Side-chain changes in a nanobody designed against a Coriobacteriia toxin

The starting design was a nanobody (VHH) of 119 residues, modelled against a toxin from Coriobacteriia, possibly a single domain of it. Nothing was measured experimentally; all structures and binding effects were computed.

Target sequence: MPDKVAERWKIEAVLALVRAVPYERFVIAGLGNPQGKTRRFMQLVGFGGRQVHETVCGLRVSDYSAGPLPDDKGRPHDVWVFGTYVPAFEVYVKLAVFFSSGSAQAVCVSFHEAEYRLSYPYRREVPKLV

Starting design: EVQLVESGGGLVQAGGSLRLSCAASGFTGDVLWSGWYRQAPGKQRVVVASIFRSGNTYYANSVKGRFTISRDNAKNTVYLQMNSLKPEDTAVYYCARLDKSEYISRVSWGQGTQVTVSS

Here is the predicted structure of the unmutated complex.
Amino acid sequence: MPDKVAERWKIEAVLALVRAVPYERFVIAGLGNPQGKTRRFMQLVGFGGRQVHETVCGLRVSDYSAGPLPDDKGRPHDVWVFGTYVPAFEVYVKLAVFFSSGSAQAVCVSFHEAEYRLSYPYRREVPKLV
Amino acid sequence: EVQLVESGGGLVQAGGSLRLSCAASGFTGDVLWSGWYRQAPGKQRVVVASIFRSGNTYYANSVKGRFTISRDNAKNTVYLQMNSLKPEDTAVYYCARLDKSEYISRVSWGQGTQVTVSS
Repeated sequence: MPDKVAERWKIEAVLALVRAVPYERFVIAGLGNPQGKTRRFMQLVGFGGRQVHETVCGLRVSDYSAGPLPDDKGRPHDVWVFGTYVPAFEVYVKLAVFFSSGSAQAVCVSFHEAEYRLSYPYRREVPKLV
Repeated sequence: EVQLVESGGGLVQAGGSLRLSCAASGFTGDVLWSGWYRQAPGKQRVVVASIFRSGNTYYANSVKGRFTISRDNAKNTVYLQMNSLKPEDTAVYYCARLDKSEYISRVSWGQGTQVTVSS
């Protein structure tokens, strides 16, 4: 079922907070699990954490797909789903953004190939994938 | 509208070198990455190399140490220096890039340039 689309200003605020998080405070979940989708995808495309961080910091409102949503693993912060592109793939990106200890924190909960075509409520043009 | 034009392909002997160029014209929003792909006959198009806005690069394992991606932002051009060429590098080479703005996320492709490496 299609869910409620977040207001643009909320998505802009989330992305501004994400861009304020330097690499050293940027967490990528699931890297300790060799069978995890994020770790396997990063290996497939040759990305380290810095490339994931750069990709996430490049997200725009046009990349918003869904959220806020509850975390699938029961973590206390809502997640936001975006889609973007790396060479050869549409990429599913799931982010949690919150304050802790007086500063913005960002966790990349998922970073892997989109398994389904994502919807993009604020995008005027849908890229044609090869 | 973004147009990407590849050049520099051709026929070369194994062990030789070629330098591919990809010149961009038209709308050029925030370019997050540029890349080179290749498609051999009967196979799928695959990533060869990419360069991100930060300057970070990626190379397929089959070309590491032999190919170098670079760019000249003043000329809106991305290059692929191909050294120590092998017959298995024979393919049509395509450039691509991701342009992004608050309203658009667009992957643009060139028309391709043939590279043929004779044994």

Residues were numbered sequentially along each chain, without an antibody scheme. All three binding loops met the toxin. CDR1 lay against target Gly58, Arg60 and the stretch from Tyr85 to Pro87, while CDR2 covered target Gly46, Phe47 and Glu54. CDR3 gathered around target Tyr85 and formed salt bridges with target Asp63 and Glu125. Each mutation was made on the best design so far, called the incumbent.

1. In terms of predicted binding, Tyr58 to Asn in CDR2 was an improvement over the starting design, and it was carried forward. The tyrosine had rested on target Gly46, whereas the asparagine hydrogen-bonded to that residue's backbone and lay against target Gln51. Glycine leaves its backbone accessible, which may have suited a short amide better than a bulky ring.

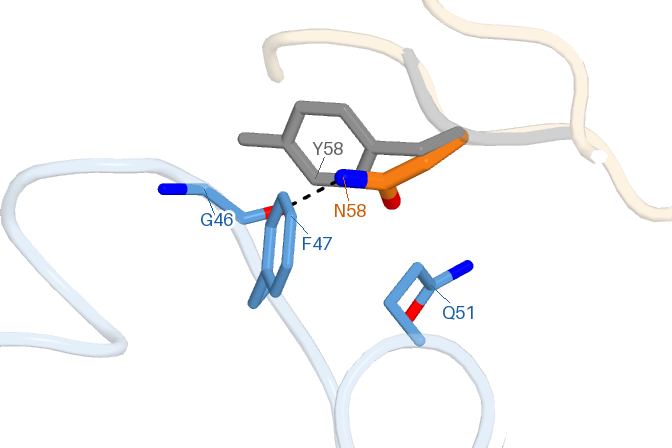
Tyr58 to Asn near target Gly46, Phe47 and Gln51, with the old binder laid onto the new pose, the old side chain gray, the new one orange and target residues blue. Dashes in these pictures mark polar contacts in a single prediction; a bond that most other predictions lack is treated as absent in the text.

2. The computed consequence of Ala96 to Val in CDR3 was essentially preserved binding, so the incumbent stayed. Alanine had only grazed target Pro87. Valine made fuller contact, and binder Tyr37 gained a hydrogen bond to the proline's backbone, but these additions brought no clear benefit.

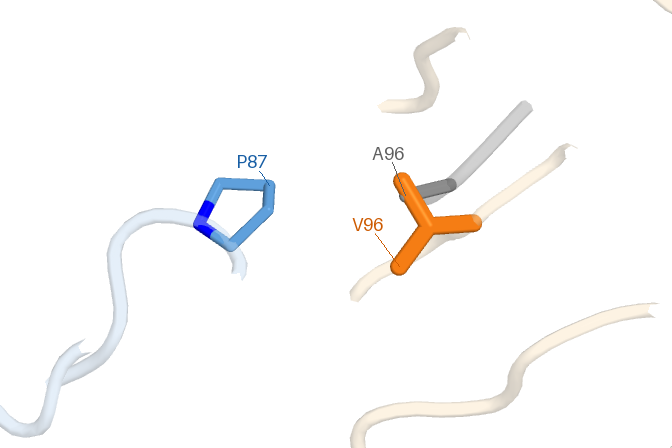
Ala96 to Val beside target Pro87.

3. With Asp30 to Glu in CDR1, the binder was predicted to be on par with the incumbent, which was retained. Both acids formed a salt bridge with target Arg60, suggesting that this pairing tolerated an extra methylene. Elsewhere, binder Val47 met target Pro87, and binder Asn58 lost its hydrogen bond to target Gly46.

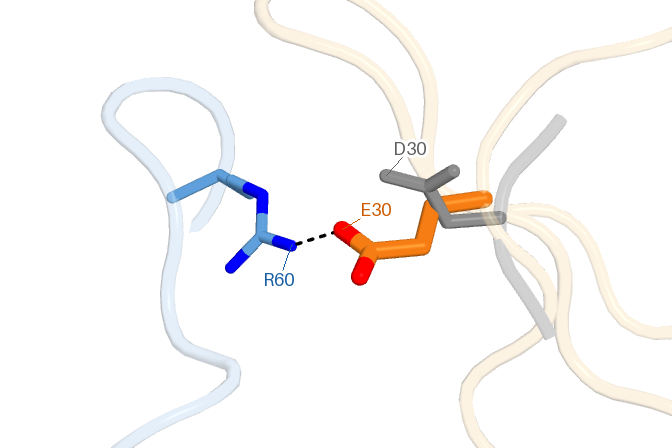
Asp30 to Glu beside target Arg60.

4. Modelled on the target, Ala96 to Trp in CDR3 was a probable impairment and was dropped. The indole reached target Val86 and Pro87, where alanine had scarcely touched the proline, but binder Lys100 now lay near the like charge of target Arg123. Since valine had been tolerated, the much larger ring may have shifted the binder unfavorably.

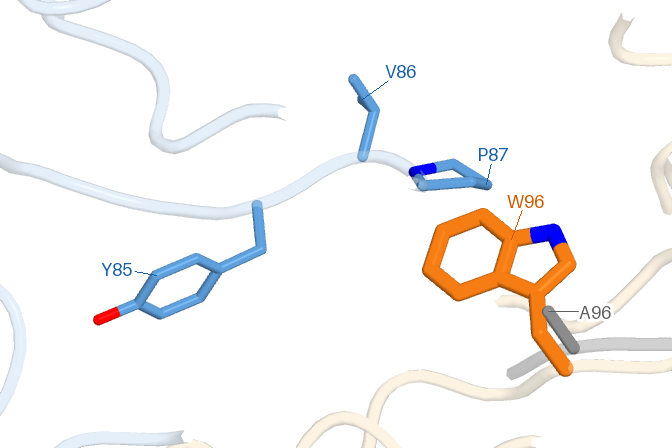
Ala96 to Trp with target Tyr85, Val86 and Pro87.

5. The calculation placed Arg106 to Tyr in CDR3 level with the incumbent, so arginine remained. In this incumbent's model, it only brushed target Glu125. Tyrosine leaned on target Val126 instead, and binder Trp33 gained contact with target Tyr85. Apparently little was at stake in the exchange.

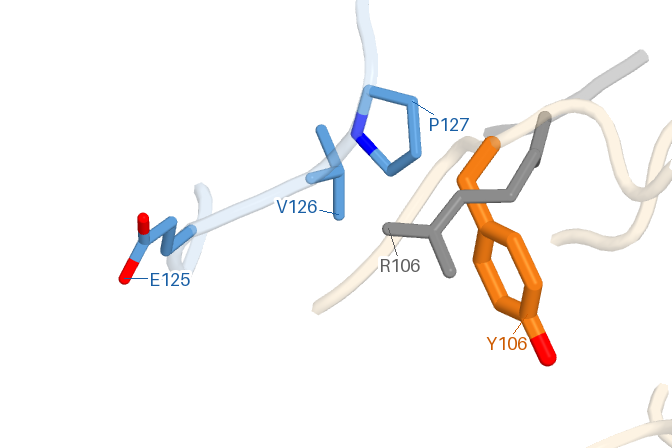
Arg106 to Tyr with target Glu125, Val126 and Pro127.

6. For predicted binding, Ser105 to Asp in CDR3 was a large step backward and was discarded. Serine had nestled against target Tyr85. With aspartate, the binder could not be placed reliably, so its contacts were unknown. One possible cause was the cost of burying a negative charge near the acidic target Asp63.

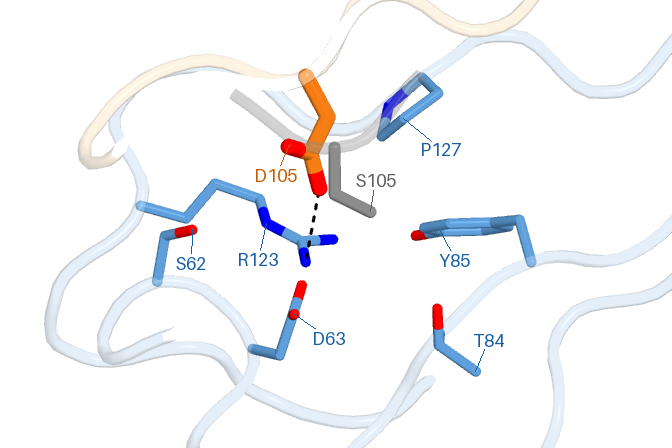
Ser105 to Asp among target Ser62, Asp63, Thr84, Tyr85, Arg123 and Pro127.

7. Arg53 to Lys in CDR2 strengthened predicted binding, and this design became the incumbent. Both residues hydrogen-bonded through their backbone to target Glu54, but arginine had also sat close to the positive target Arg60. Lysine kept the charge without that close approach, plausibly easing repulsion. Binder Ser50 also gained contact with target Pro87.

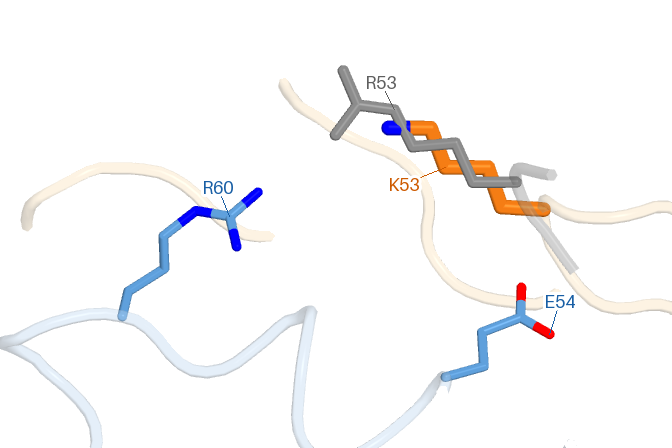
Arg53 to Lys with target Glu54 and Arg60.

8. Lys100 to Trp in CDR3 gave what was expected to be a far poorer binder, and it was rejected. Lysine had lain along target Arg60 and Asp63, forming a salt bridge with the latter and a hydrogen bond with target Thr84. The mutant had no dependable placement, perhaps because a bulky, neutral indole could neither fit there nor replace the ion pair.

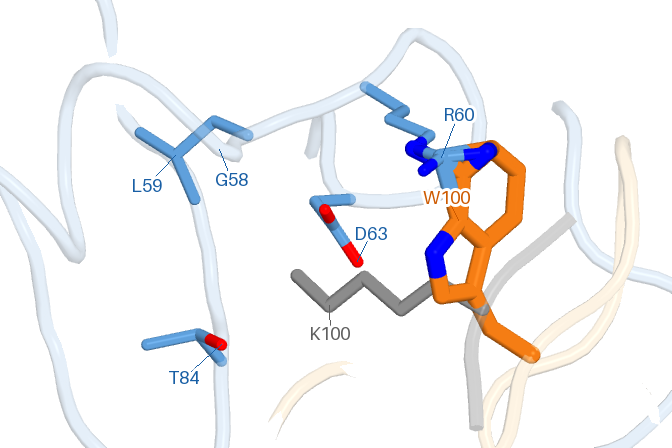
Lys100 to Trp among target Gly58, Leu59, Arg60, Asp63 and Thr84.

9. In the modelled complex, Leu32 to Ile in CDR1 was a probable impairment, so leucine stayed. Leucine had fitted against target Gly58, while isoleucine merely skimmed target Arg60. Binder Tyr37 also lost a hydrogen bond to the backbone of target Ala88. As the two side chains are isomers, the position of the branch probably mattered.

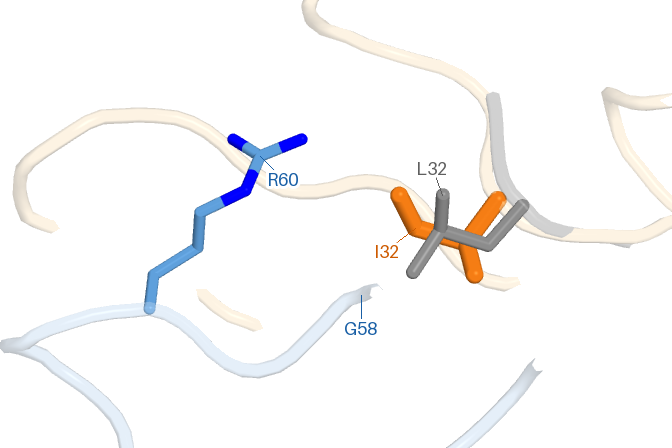
Leu32 to Ile with target Gly58 and Arg60.

10. The prediction put Tyr103 to Gln in CDR3 below the incumbent, and it was not kept. Both residues lay against target Arg124 and made a backbone-to-backbone hydrogen bond with it, so the local contacts did not explain the decline. Several contacts shifted elsewhere, and a lost salt bridge between binder Glu102 and target Arg8 may have contributed.

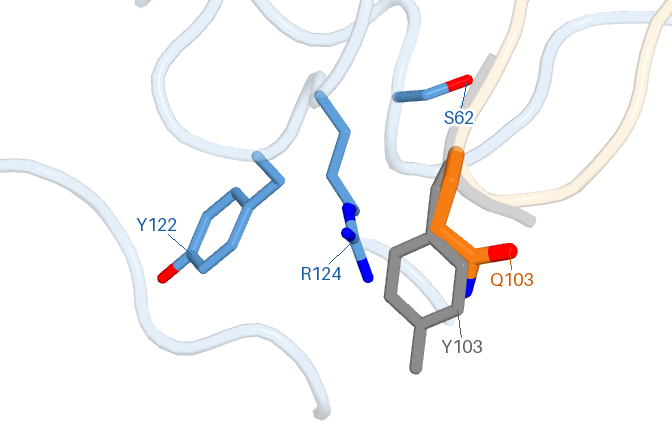
Tyr103 to Gln with target Ser62, Tyr122 and Arg124.

11. In terms of computed binding, Asn58 to Tyr, a reversion in CDR2, was a large step backward, so asparagine remained. Here it had only lightly touched target Val45, Gly46 and Phe47. Tyrosine pressed against the first two, while binder Lys100 lost contact with target Arg60 and binder Ser105 lost a hydrogen bond to target Asp63. The ring may have disturbed the wider fit, and the preference agreed with design 1.

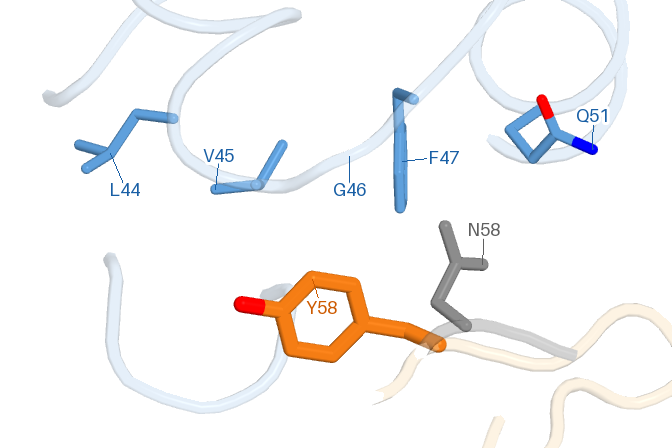
Asn58 to Tyr among target Leu44, Val45, Gly46, Phe47 and Gln51.

12. The predicted consequence of Trp33 to Leu in CDR1 was greatly strengthened binding, making this the new incumbent. Tryptophan had spanned target Tyr85, Val86 and Pro87 and hydrogen-bonded to the Tyr85 backbone. Leucine kept only the proline contact, and binder Tyr37, Ser50 and Ser105 also lost interactions. However, binder Val47 now met target Val45, while binder Phe52 and the backbone of binder Thr57 engaged target Gln51. The smaller side chain may have let the CDR2 side settle more favorably.

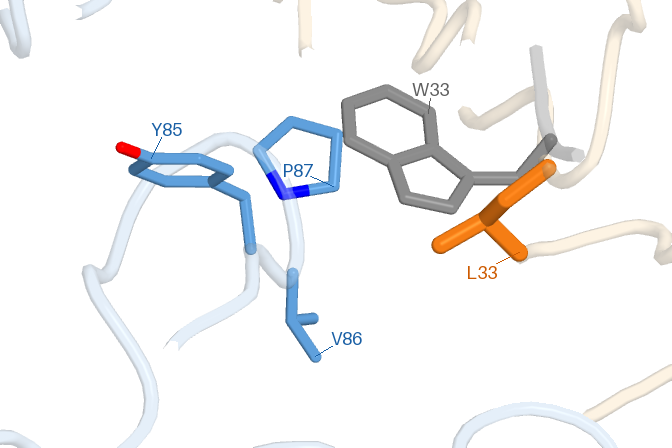
Trp33 to Leu with target Tyr85, Val86 and Pro87.

13. With Asn56 to Ser in CDR2, the binder was expected to roughly match the incumbent, which stayed. Asparagine had hydrogen-bonded to target Glu54, and serine bonded to target Gln51 instead, apparently an even trade. Binder I­le104 also lost its contact with target Glu125.

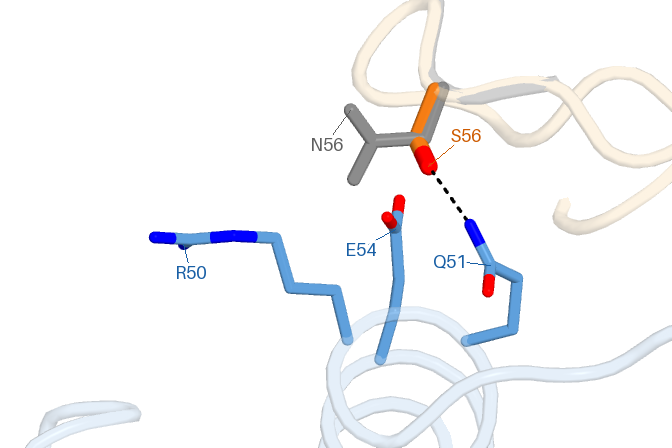
Asn56 to Ser with target Arg50, Gln51 and Glu54.

14. Modelled on the target, Ile104 to Val in CDR3 was probably a wash and was not adopted. Isoleucine had rested against target Glu125, whereas the shorter valine made only glancing contact with target Ser62 and Val126. This suggested that the lost packing had contributed little.

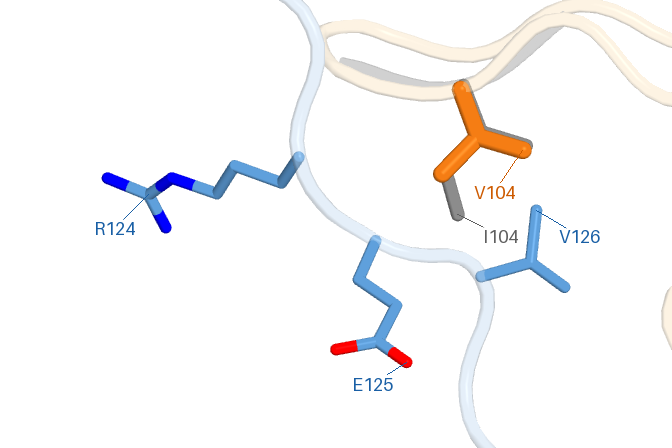
Ile104 to Val with target Arg124, Glu125 and Val126.

15. The calculation placed Phe52 to Ser in CDR2 below the incumbent, so phenylalanine was kept. Its ring had covered target Phe47, Gln51 and Glu54, while serine offered just a hydrogen bond to that glutamate. Binder Thr57 lost its bond to target Gln51, and binder Asn58 traded a bond to target Val45 for one to the same glutamine. The new polar contacts seemingly could not replace the broad aromatic surface.

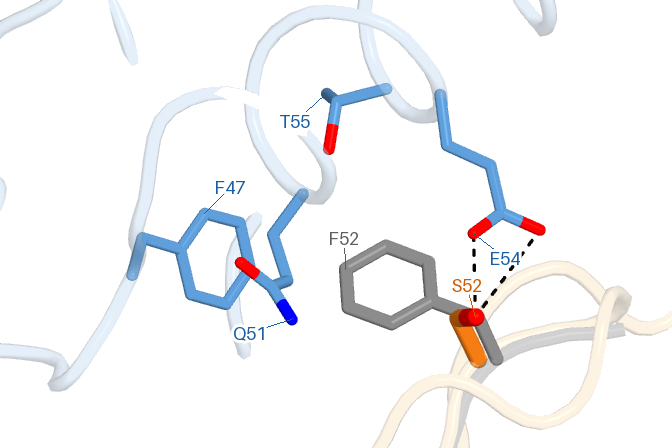
Phe52 to Ser with target Phe47, Gln51, Glu54 and Thr55.

16. For predicted binding, Arg106 to Ile in CDR3 was neither a gain nor a loss, and the incumbent stood. Arginine's salt bridge with target Glu125 disappeared, and isoleucine found no lasting partner. Binder Val107 and Trp109 lost contact with target Pro127 and Val130, respectively, while binder Ser105 regained its bond to target Asp63. As in design 5, the arginine appeared dispensable.

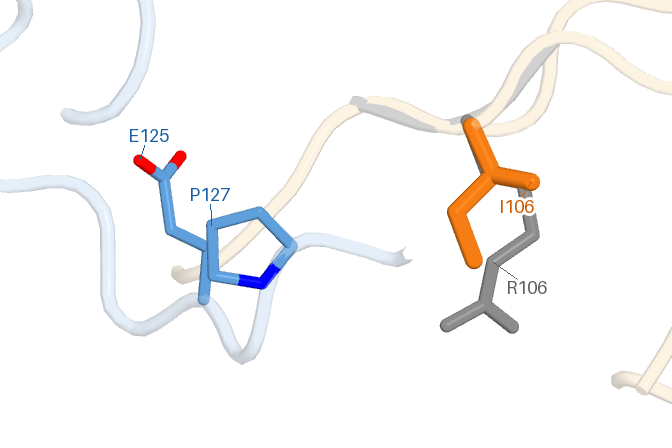
Arg106 to Ile with target Glu125 and Pro127.

The best overall was design 12, which combined Tyr58 to Asn, Arg53 to Lys and Trp33 to Leu. It was predicted to bind far better than the start, and its interface was modelled with confidence.

Final design: EVQLVESGGGLVQAGGSLRLSCAASGFTGDVLLSGWYRQAPGKQRVVVASIFKSGNTNYANSVKGRFTISRDNAKNTVYLQMNSLKPEDTAVYYCARLDKSEYISRVSWGQGTQVTVSS

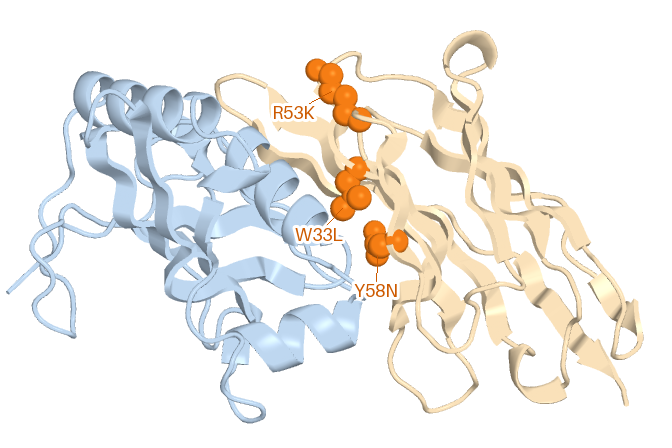
The whole final complex, with the target pale blue, the binder pale orange and the changed side chains of binder Leu33, Lys53 and Asn58 as orange spheres.

The predictions favored a binder with modest bulk at two positions: leucine at 33, against target Pro87, and asparagine at 58, beside the target loop around Gly46. They preferred lysine to arginine at 53, near target Arg60. The interface also appeared to rely on the shape of binder Leu32, the aromatic rings of Phe52 and Tyr103, the positive Lys100 paired with target Asp63, and the small, neutral Ser105 against target Tyr85. Binder positions 30, 56, 104 and 106 tolerated the substitutions tried, and 96 accepted alanine or valine.

The predictions argued most strongly against aspartate at binder position 105, tryptophan at 100 and the original large rings at 33 and 58. They also disfavored tryptophan at 96, isoleucine at 32, serine at 52 and glutamine at 103. Extra contact from one side chain was a poor guide to predicted binding, which seemed to depend more on how the whole nanobody sat.